Improving a minibinder against a bacterial acetyltransferase

Our target is the [ribosomal protein bS18]-alanine N-acetyltransferase from Desulfobulbaceae.

Here is its sequence: MIPADLDEVLRLEAENPSPWSREDIEREIGRYDRILYVTVDETLGVIVGWCCCRFLDDQAELLKIAVLGSMRRRGVASGLLTLLLEYLAGRGVQALYLEVRSRNFPALRFYRKHGFAEVGRRRRYYFSPDDDAIVLERDFAQ

And here is the starting minibinder: MRIERRELPMPAAGAAGASGAPYRVREYRNLTPQPLEELLRSPSRSPAEQRRDEPDLLVERVRARLQ

Predicted complex (target, then binder):
């Protein structure tokens, strides 16, 4: 990742409750089996969103998707996810998985809108605060 | 280690914002191949959120499909 993009992603991450550190992001870029997208607003010259996805065989997992708070409701997250879903389908991936806090209702609505369905639940998976994880699946088969 | 960078347009359906400003996407990929069996033995997890140490979700799904 070019240094300017990393600095911008870190600035965006500082708005999140559980931000990835610089070391975390650098480690993810250096791993096999990863794809990262950053969204640039060309008028403002800033990064307004990003996501990270990993692969294992014909399966994928969405690890992070985040949008700058002032840019929410402008379709940035939907655009990133649509682009990722198209890439995964074209690569022959069979399914995309993710884990999300059960009380994160906005995220649950967002993912369901994009064709994700609940396929599992990990009870008391998260701390601080305690919460279950909902396992969501976007199936590309059929 | 090789990191590929690409510039991509944002899909129109997701990019139709009120401001009308165009968005571009920059893609980063690590293109170094790794054998599947090594990936299954050394699964990587997302960076820490506050969570329990549970079996790797993706490893479980892949193993189920290989059977």

All the structures here are computed, so take every effect on binding as a prediction, not a measurement.

We begin with S44R. The binder's Ser44 sits in a loop, where it rests against the target's Arg31 and hydrogen-bonds to Arg34 and, through its backbone, to Arg54. What happens to predicted binding is that it goes up. The new arginine forms salt bridges with the target's Glu61 and Glu99 and a hydrogen bond with Tyr125. Reaching those acids probably outweighs the cost of lying near the target's positive Arg54 and Arg122. This design becomes our reference, the best so far, on which we build and against which we compare.

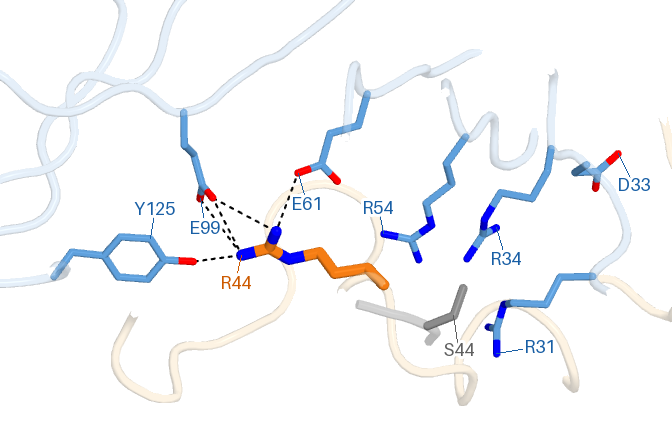
S44R, with the old side chain in gray, the new one in orange, and target residues including Arg54, Glu61, Glu99 and Tyr125 in blue. Dashes in these pictures mark polar contacts in a single prediction; some don't hold up in repeat predictions, and the text doesn't count them.

Next comes Y28W/D56E/V59Y. In the binder's second strand, Tyr28 touches the target's Met1, hydrogen-bonds to Asp5 and pairs backbones with Leu36. The binder's loop residue Asp56 forms a salt bridge with target Arg54, while its helical Val59 grazes target Arg54 and Leu56. When introduced together, these replacements severely impair predicted binding. No reliable pose emerges, and we cannot say which of the three larger side chains is responsible.

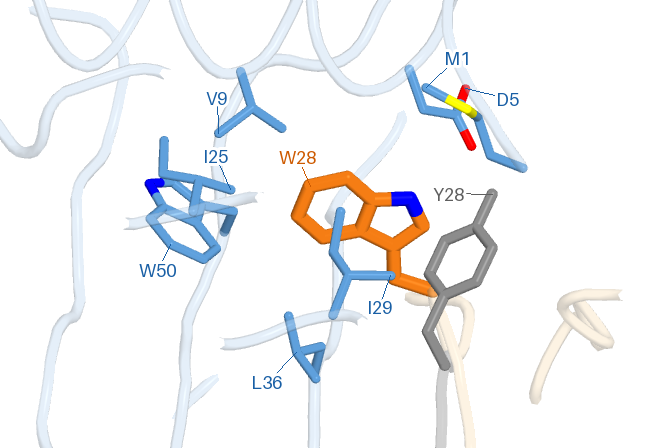
Y28W, with target residues including Met1, Asp5 and Leu36.

Now take E54G, at a loop glutamate that pairs with the target's Arg122 and leans on Tyr125. With E54G, modelled binding holds about steady. Glycine makes no lasting contact, so that salt bridge seems to add little overall, as is common for charges exposed to water. We keep the glutamate.

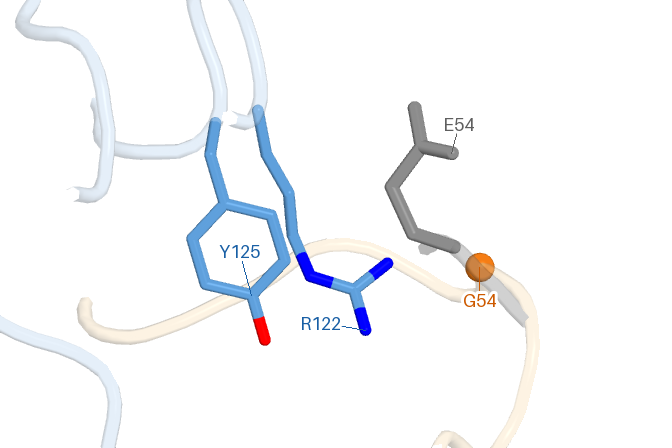
E54G beside the target's Arg122 and Tyr125.

S19F/Y23E/Q50G changes three regions. The binder's Ser19, in its first helix, has no regular partner. Its strand residue Tyr23 lies against target Thr39, Asp41, Val48 and Val76, and its loop residue Gln50 touches target Phe127 and pairs with that backbone. Following these replacements, the complex shows poorer predicted binding, and the binder cannot be placed with confidence. Putting a charge beside two valines is a plausible cause, though this design does not isolate it.

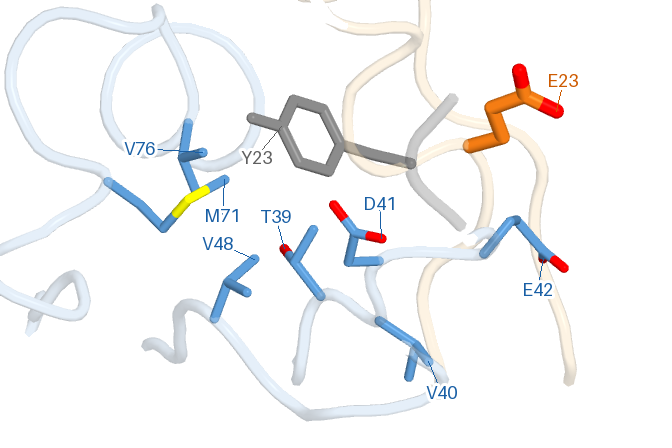
Y23E, with target residues including Thr39, Asp41, Val48 and Val76.

In R51M, we replace a loop arginine that forms a salt bridge with the target's Glu99 and lies along Tyr125 and Tyr126. This replacement is predicted to disfavor binding. Methionine still touches both tyrosines but cannot pair with the acid, which suggests that the charge is useful in this reference.

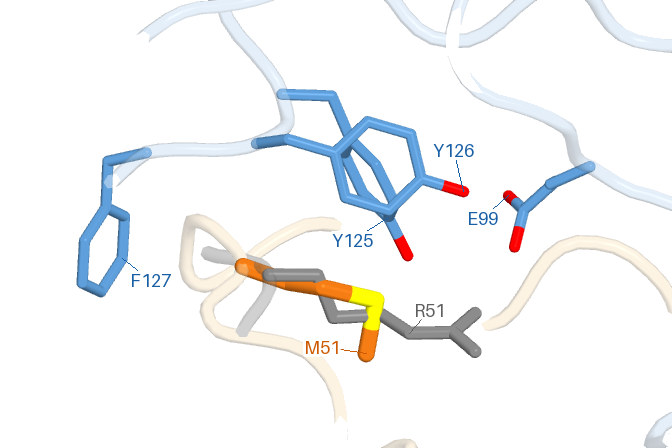
R51M among the target's Glu99, Tyr125, Tyr126 and Phe127.

R26G takes us to the second strand, where the binder's Arg26 forms a salt bridge with target Asp5, touches Val38 and Val40, and pairs backbones with Val38. When R26G is introduced, the modelled complex is far weaker, with no dependable pose. Glycine removes the side-chain contacts and is a poor strand former, so it may loosen the backbone pairing too.

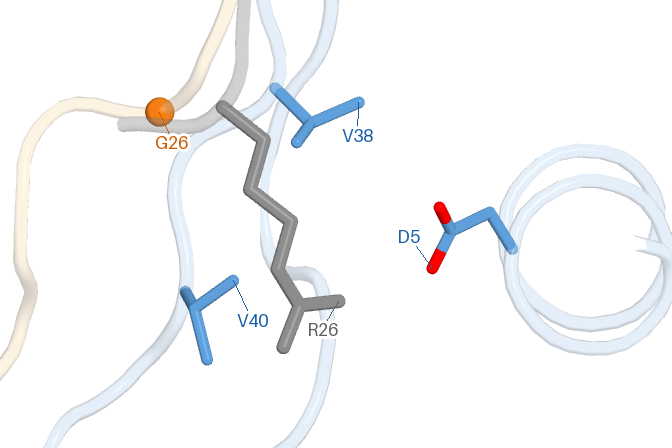
R26G opposite the target's Asp5, Val38 and Val40.

Consider Q34D, at a loop glutamine that simply rests on the target's Tyr32. What happens to predicted binding is that it drops sharply, and the binder's placement becomes uncertain. A shorter, charged side chain may suit that ring poorly, but this contact hardly explains so large a loss.

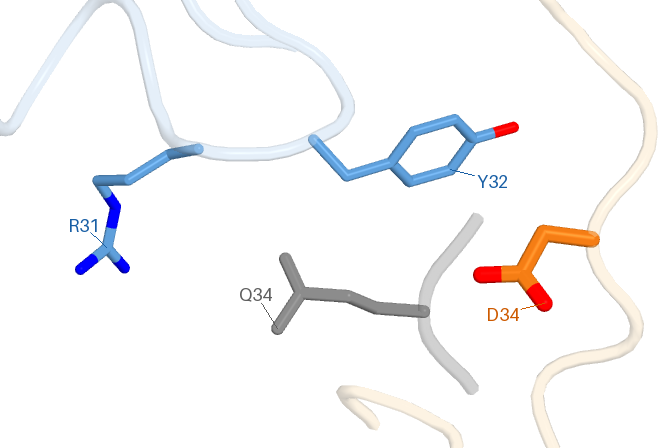
Q34D, laid onto the reference pose, near the target's Arg31 and Tyr32.

Then we have E27D/R45S/Q50M. The binder's strand residue Glu27 lies against target Ile35 and Tyr37, hydrogen-bonding to the latter. In the binder's long loop, Arg45 hydrogen-bonds to target Tyr125, and Gln50 pairs with target Phe127. Introduced into this binder, the combination greatly impairs computed binding and leaves no trustworthy pose. Shortening residues 27 and 45 could put their partners out of reach, but we cannot separate the effects.

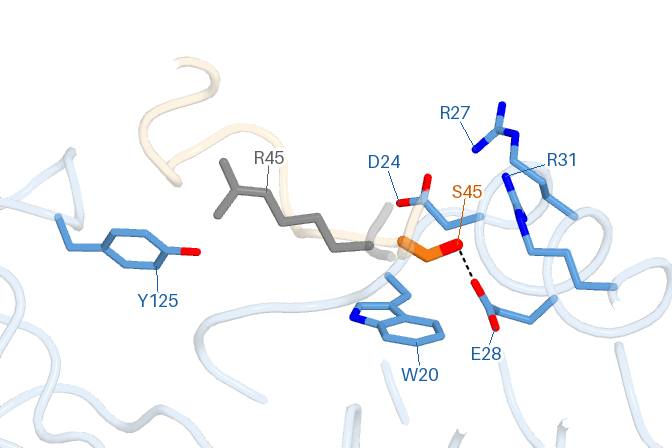
R45S, with target residues including Glu28, Arg31 and Tyr125.

V59L enlarges a valine in the third helix that only brushes the target's Arg54 and Leu56. With V59L, predicted binding weakens. Leucine does settle against target Leu56, while contacts shift along the binder's second strand. The contacts give no clear reason, but notice that extra packing need not make a better design.

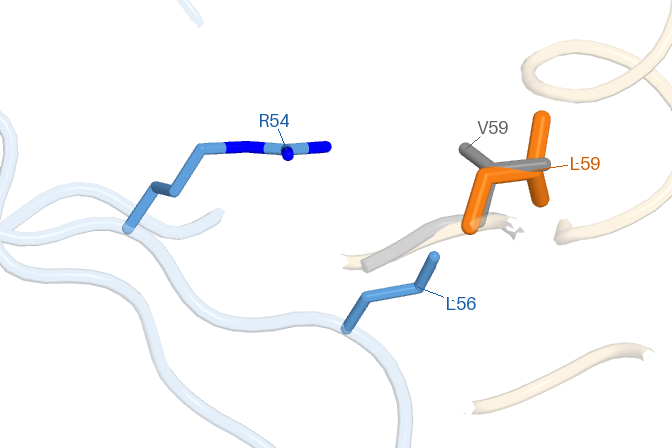
V59L next to the target's Arg54 and Leu56.

Now for S46P, at a loop serine lying against the target's Trp20. Following S46P, the complex shows improved binding in the prediction. Proline keeps that contact and also meets the target's Asp24 and Glu28. Its ring is a good partner for an aromatic surface, and its restricted backbone may help hold the loop in shape. The reference now carries S44R/S46P.

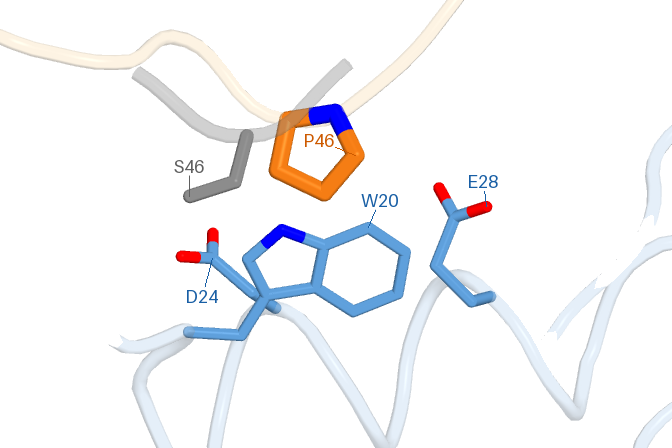
S46P with the target's Trp20, Asp24 and Glu28.

L58I alters a leucine in the third helix that nestles among the target's Arg54, Leu56, Gln59, Ala60 and Glu61. This replacement has an essentially neutral influence on predicted binding. Isoleucine touches the same residues, so the patch apparently accepts either hydrophobic shape. The reference keeps leucine.

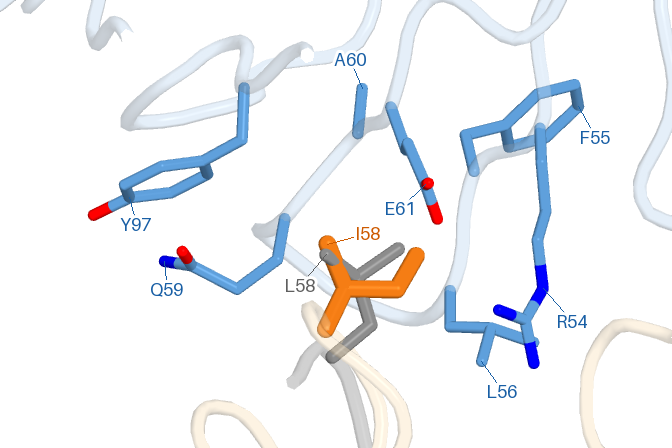
L58I, with target residues including Arg54, Leu56, Gln59 and Glu61.

One helical turn along is R61F, where the arginine both lies against the target's Tyr97 and hydrogen-bonds to it. When R61F is introduced, the complex is expected to be much weaker. Phenylalanine still touches the tyrosine but cannot make the hydrogen bond, hinting that nonpolar contact is not enough here.

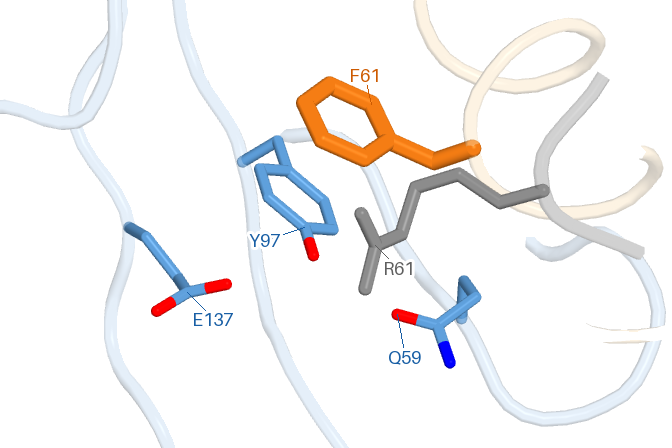
R61F among the target's Gln59, Tyr97 and Glu137.

P33A replaces a loop proline that sits on the target's Tyr32. What happens to modelled binding is that it goes down. Alanine has no persistent contact, and the binder's Leu39 also leaves that tyrosine, although its Thr32 moves in. Proline probably supplies both a packing surface and a useful bend.

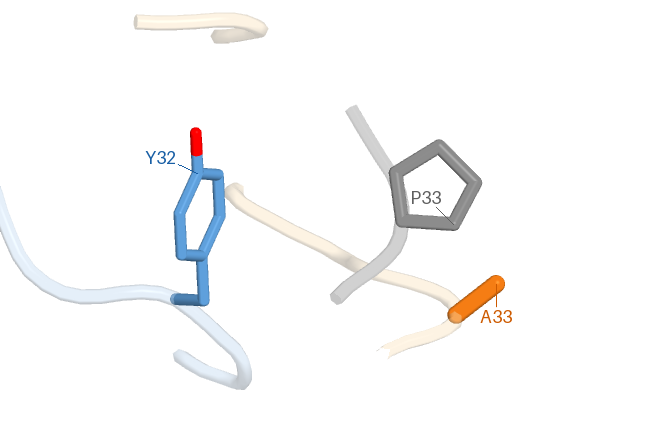
P33A beside the target's Tyr32.

R61V returns to the arginine that touches and hydrogen-bonds to the target's Tyr97. When introduced into this binder, it strongly impairs predicted binding. Valine still meets the tyrosine, but the pose shifts, and the binder's Leu36 and Leu39 lose contacts. Taken with phenylalanine, this suggests that the position prefers a long side chain with a polar or charged tip.

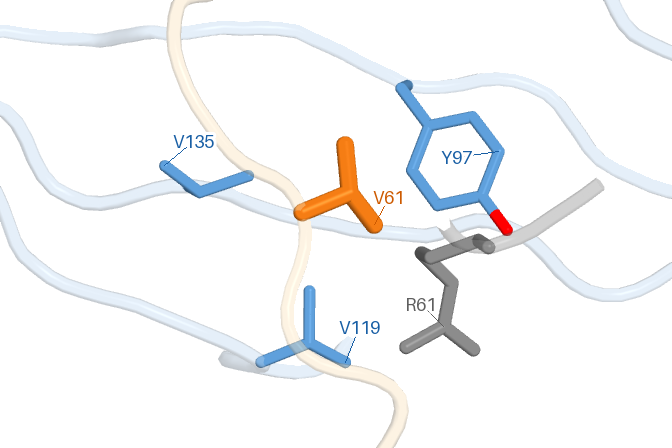
R61V, with the old binder laid onto the new pose, near the target's Tyr97, Val119 and Val135.

Next is Y28R. In the current reference, this strand tyrosine touches the target's Met1 and Asp5, hydrogen-bonds to Asp5 and the backbone of Ile2, and pairs with Leu36. With Y28R, computed binding weakens greatly, and no convincing pose remains. You might expect arginine to suit the nearby aspartate, but the site seems to want tyrosine's ring and hydroxyl. The earlier design containing Y28W fits that reading without proving it.

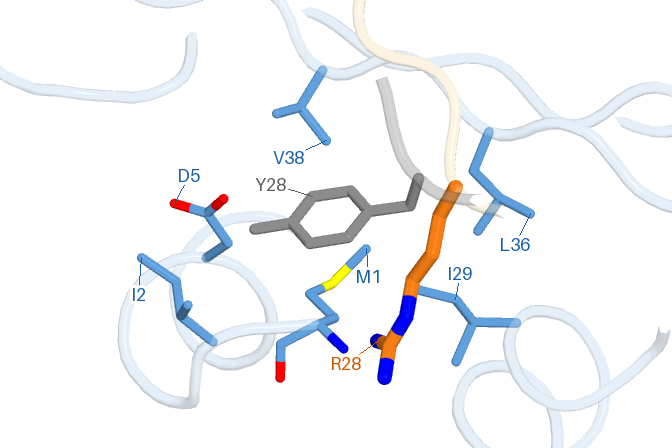
Y28R, laid onto the reference pose, with target residues including Met1, Ile2, Asp5 and Leu36.

Now consider T32E/Q50D/L57E. The binder's loop residue Thr32 skims target Tyr32, its Gln50 hydrogen-bonds to the backbones of target Pro17 and Phe127, and its Leu57, in the third helix, rests on target Tyr97. Following these replacements, the complex shows better predicted binding. Glu32 still only skims the tyrosine, Asp50 keeps just the backbone bond to target Phe127, and Glu57 forms a salt bridge with target Arg122. That new charge pair is an attractive explanation, but the credit belongs to the set. All three join the reference.

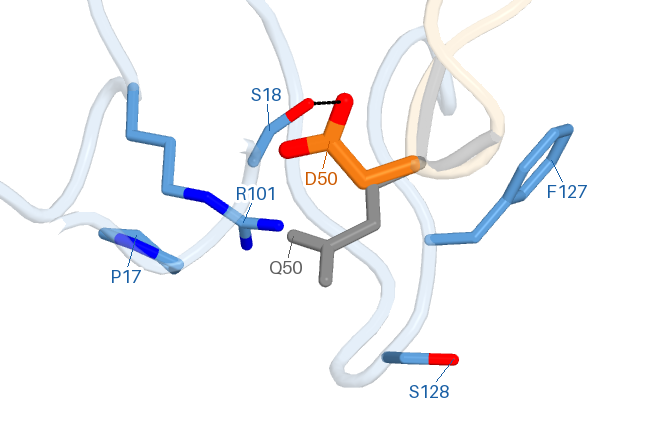
Q50D, with target residues including Pro17, Arg101 and Phe127.

E27Q swaps acid for amide at the strand glutamate that touches the target's Ile35 and hydrogen-bonds to Tyr37. This replacement is predicted to disfavor binding strongly. Glutamine keeps the packing but loses the hydrogen bond, and neighboring binder residues lose some contacts while gaining others. The carboxylate is probably the better acceptor for the tyrosine hydroxyl. The earlier design containing E27D leaves open that reach matters as well.

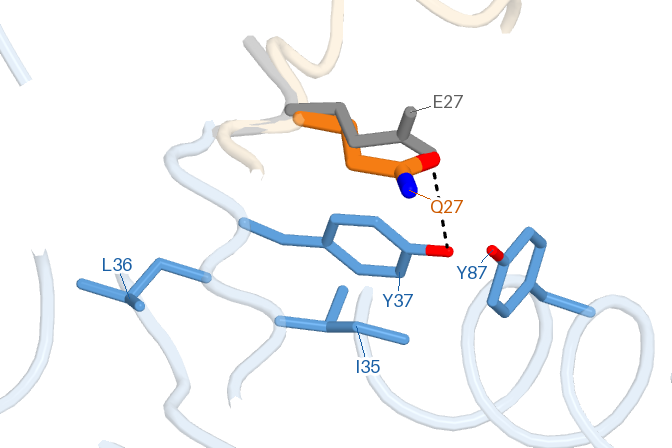
E27Q with the target's Ile35, Leu36, Tyr37 and Tyr87.

P22A changes a proline just before that strand, whose backbone bonds to the backbone of the target's Glu42. When P22A is introduced, the modelled complex is about as tight as before. Alanine makes the same bond, which apparently does not need the ring. The reference stands.

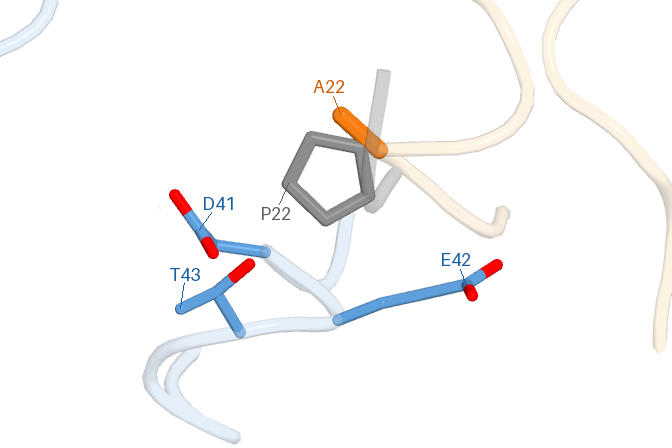
P22A alongside the target's Asp41, Glu42 and Thr43.

M1P changes the binder's first residue, which touches the target's Gly30. What happens to predicted binding is that it more or less stays put. Proline makes no stable contact, suggesting that this end of the chain contributes little, and the replacement is not carried forward.

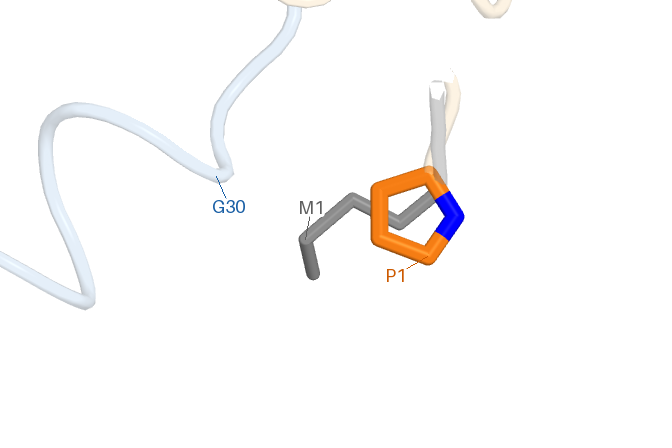
M1P near the target's Gly30.

The best design overall is therefore T32E/S44R/S46P/Q50D/L57E. It is predicted to bind far better than the starting minibinder, and its interface is modelled with confidence.

Here is its sequence: MRIERRELPMPAAGAAGASGAPYRVREYRNLEPQPLEELLRSPRRPPAEDRRDEPDELVERVRARLQ

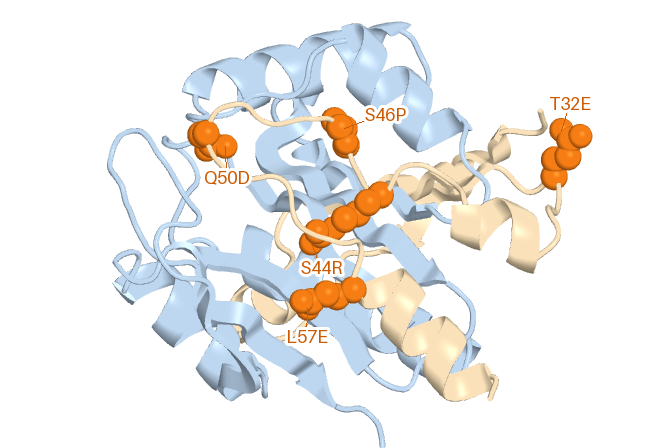
The whole final complex, with the target in pale blue, the binder in pale orange, and side chains that differ from the start as orange spheres.

So what does this target want? The predictions favor, first, a binder strand paired with the target's backbone from Leu36 to Glu42. It should carry arginine at 26 and tyrosine at 28 for target Asp5, glutamate at 27 for target Tyr37 and, less certainly, tyrosine at 23. Just beyond it, the binder's Pro33 and Gln34 are favored against target Tyr32.

Second, they favor a loop with arginine at 44 to reach target Glu61 and Glu99, proline at 46 against target Trp20, and arginine at 51 along target Tyr125 and Tyr126. In the third helix, they favor leucine or isoleucine at 58, a small valine at 59, and arginine at 61 beside target Tyr97, although that hydrogen bond is absent from the final model. Glutamate at 57, facing target Arg122, is supported only in company with the acids at 32 and 50.

Binder positions 1, 22 and 54 each tolerate the replacement we have seen. What the predictions warn against most is glycine at 26, an amide at 27, arginine at 28, aspartate at 34, and a purely hydrophobic side chain at 61.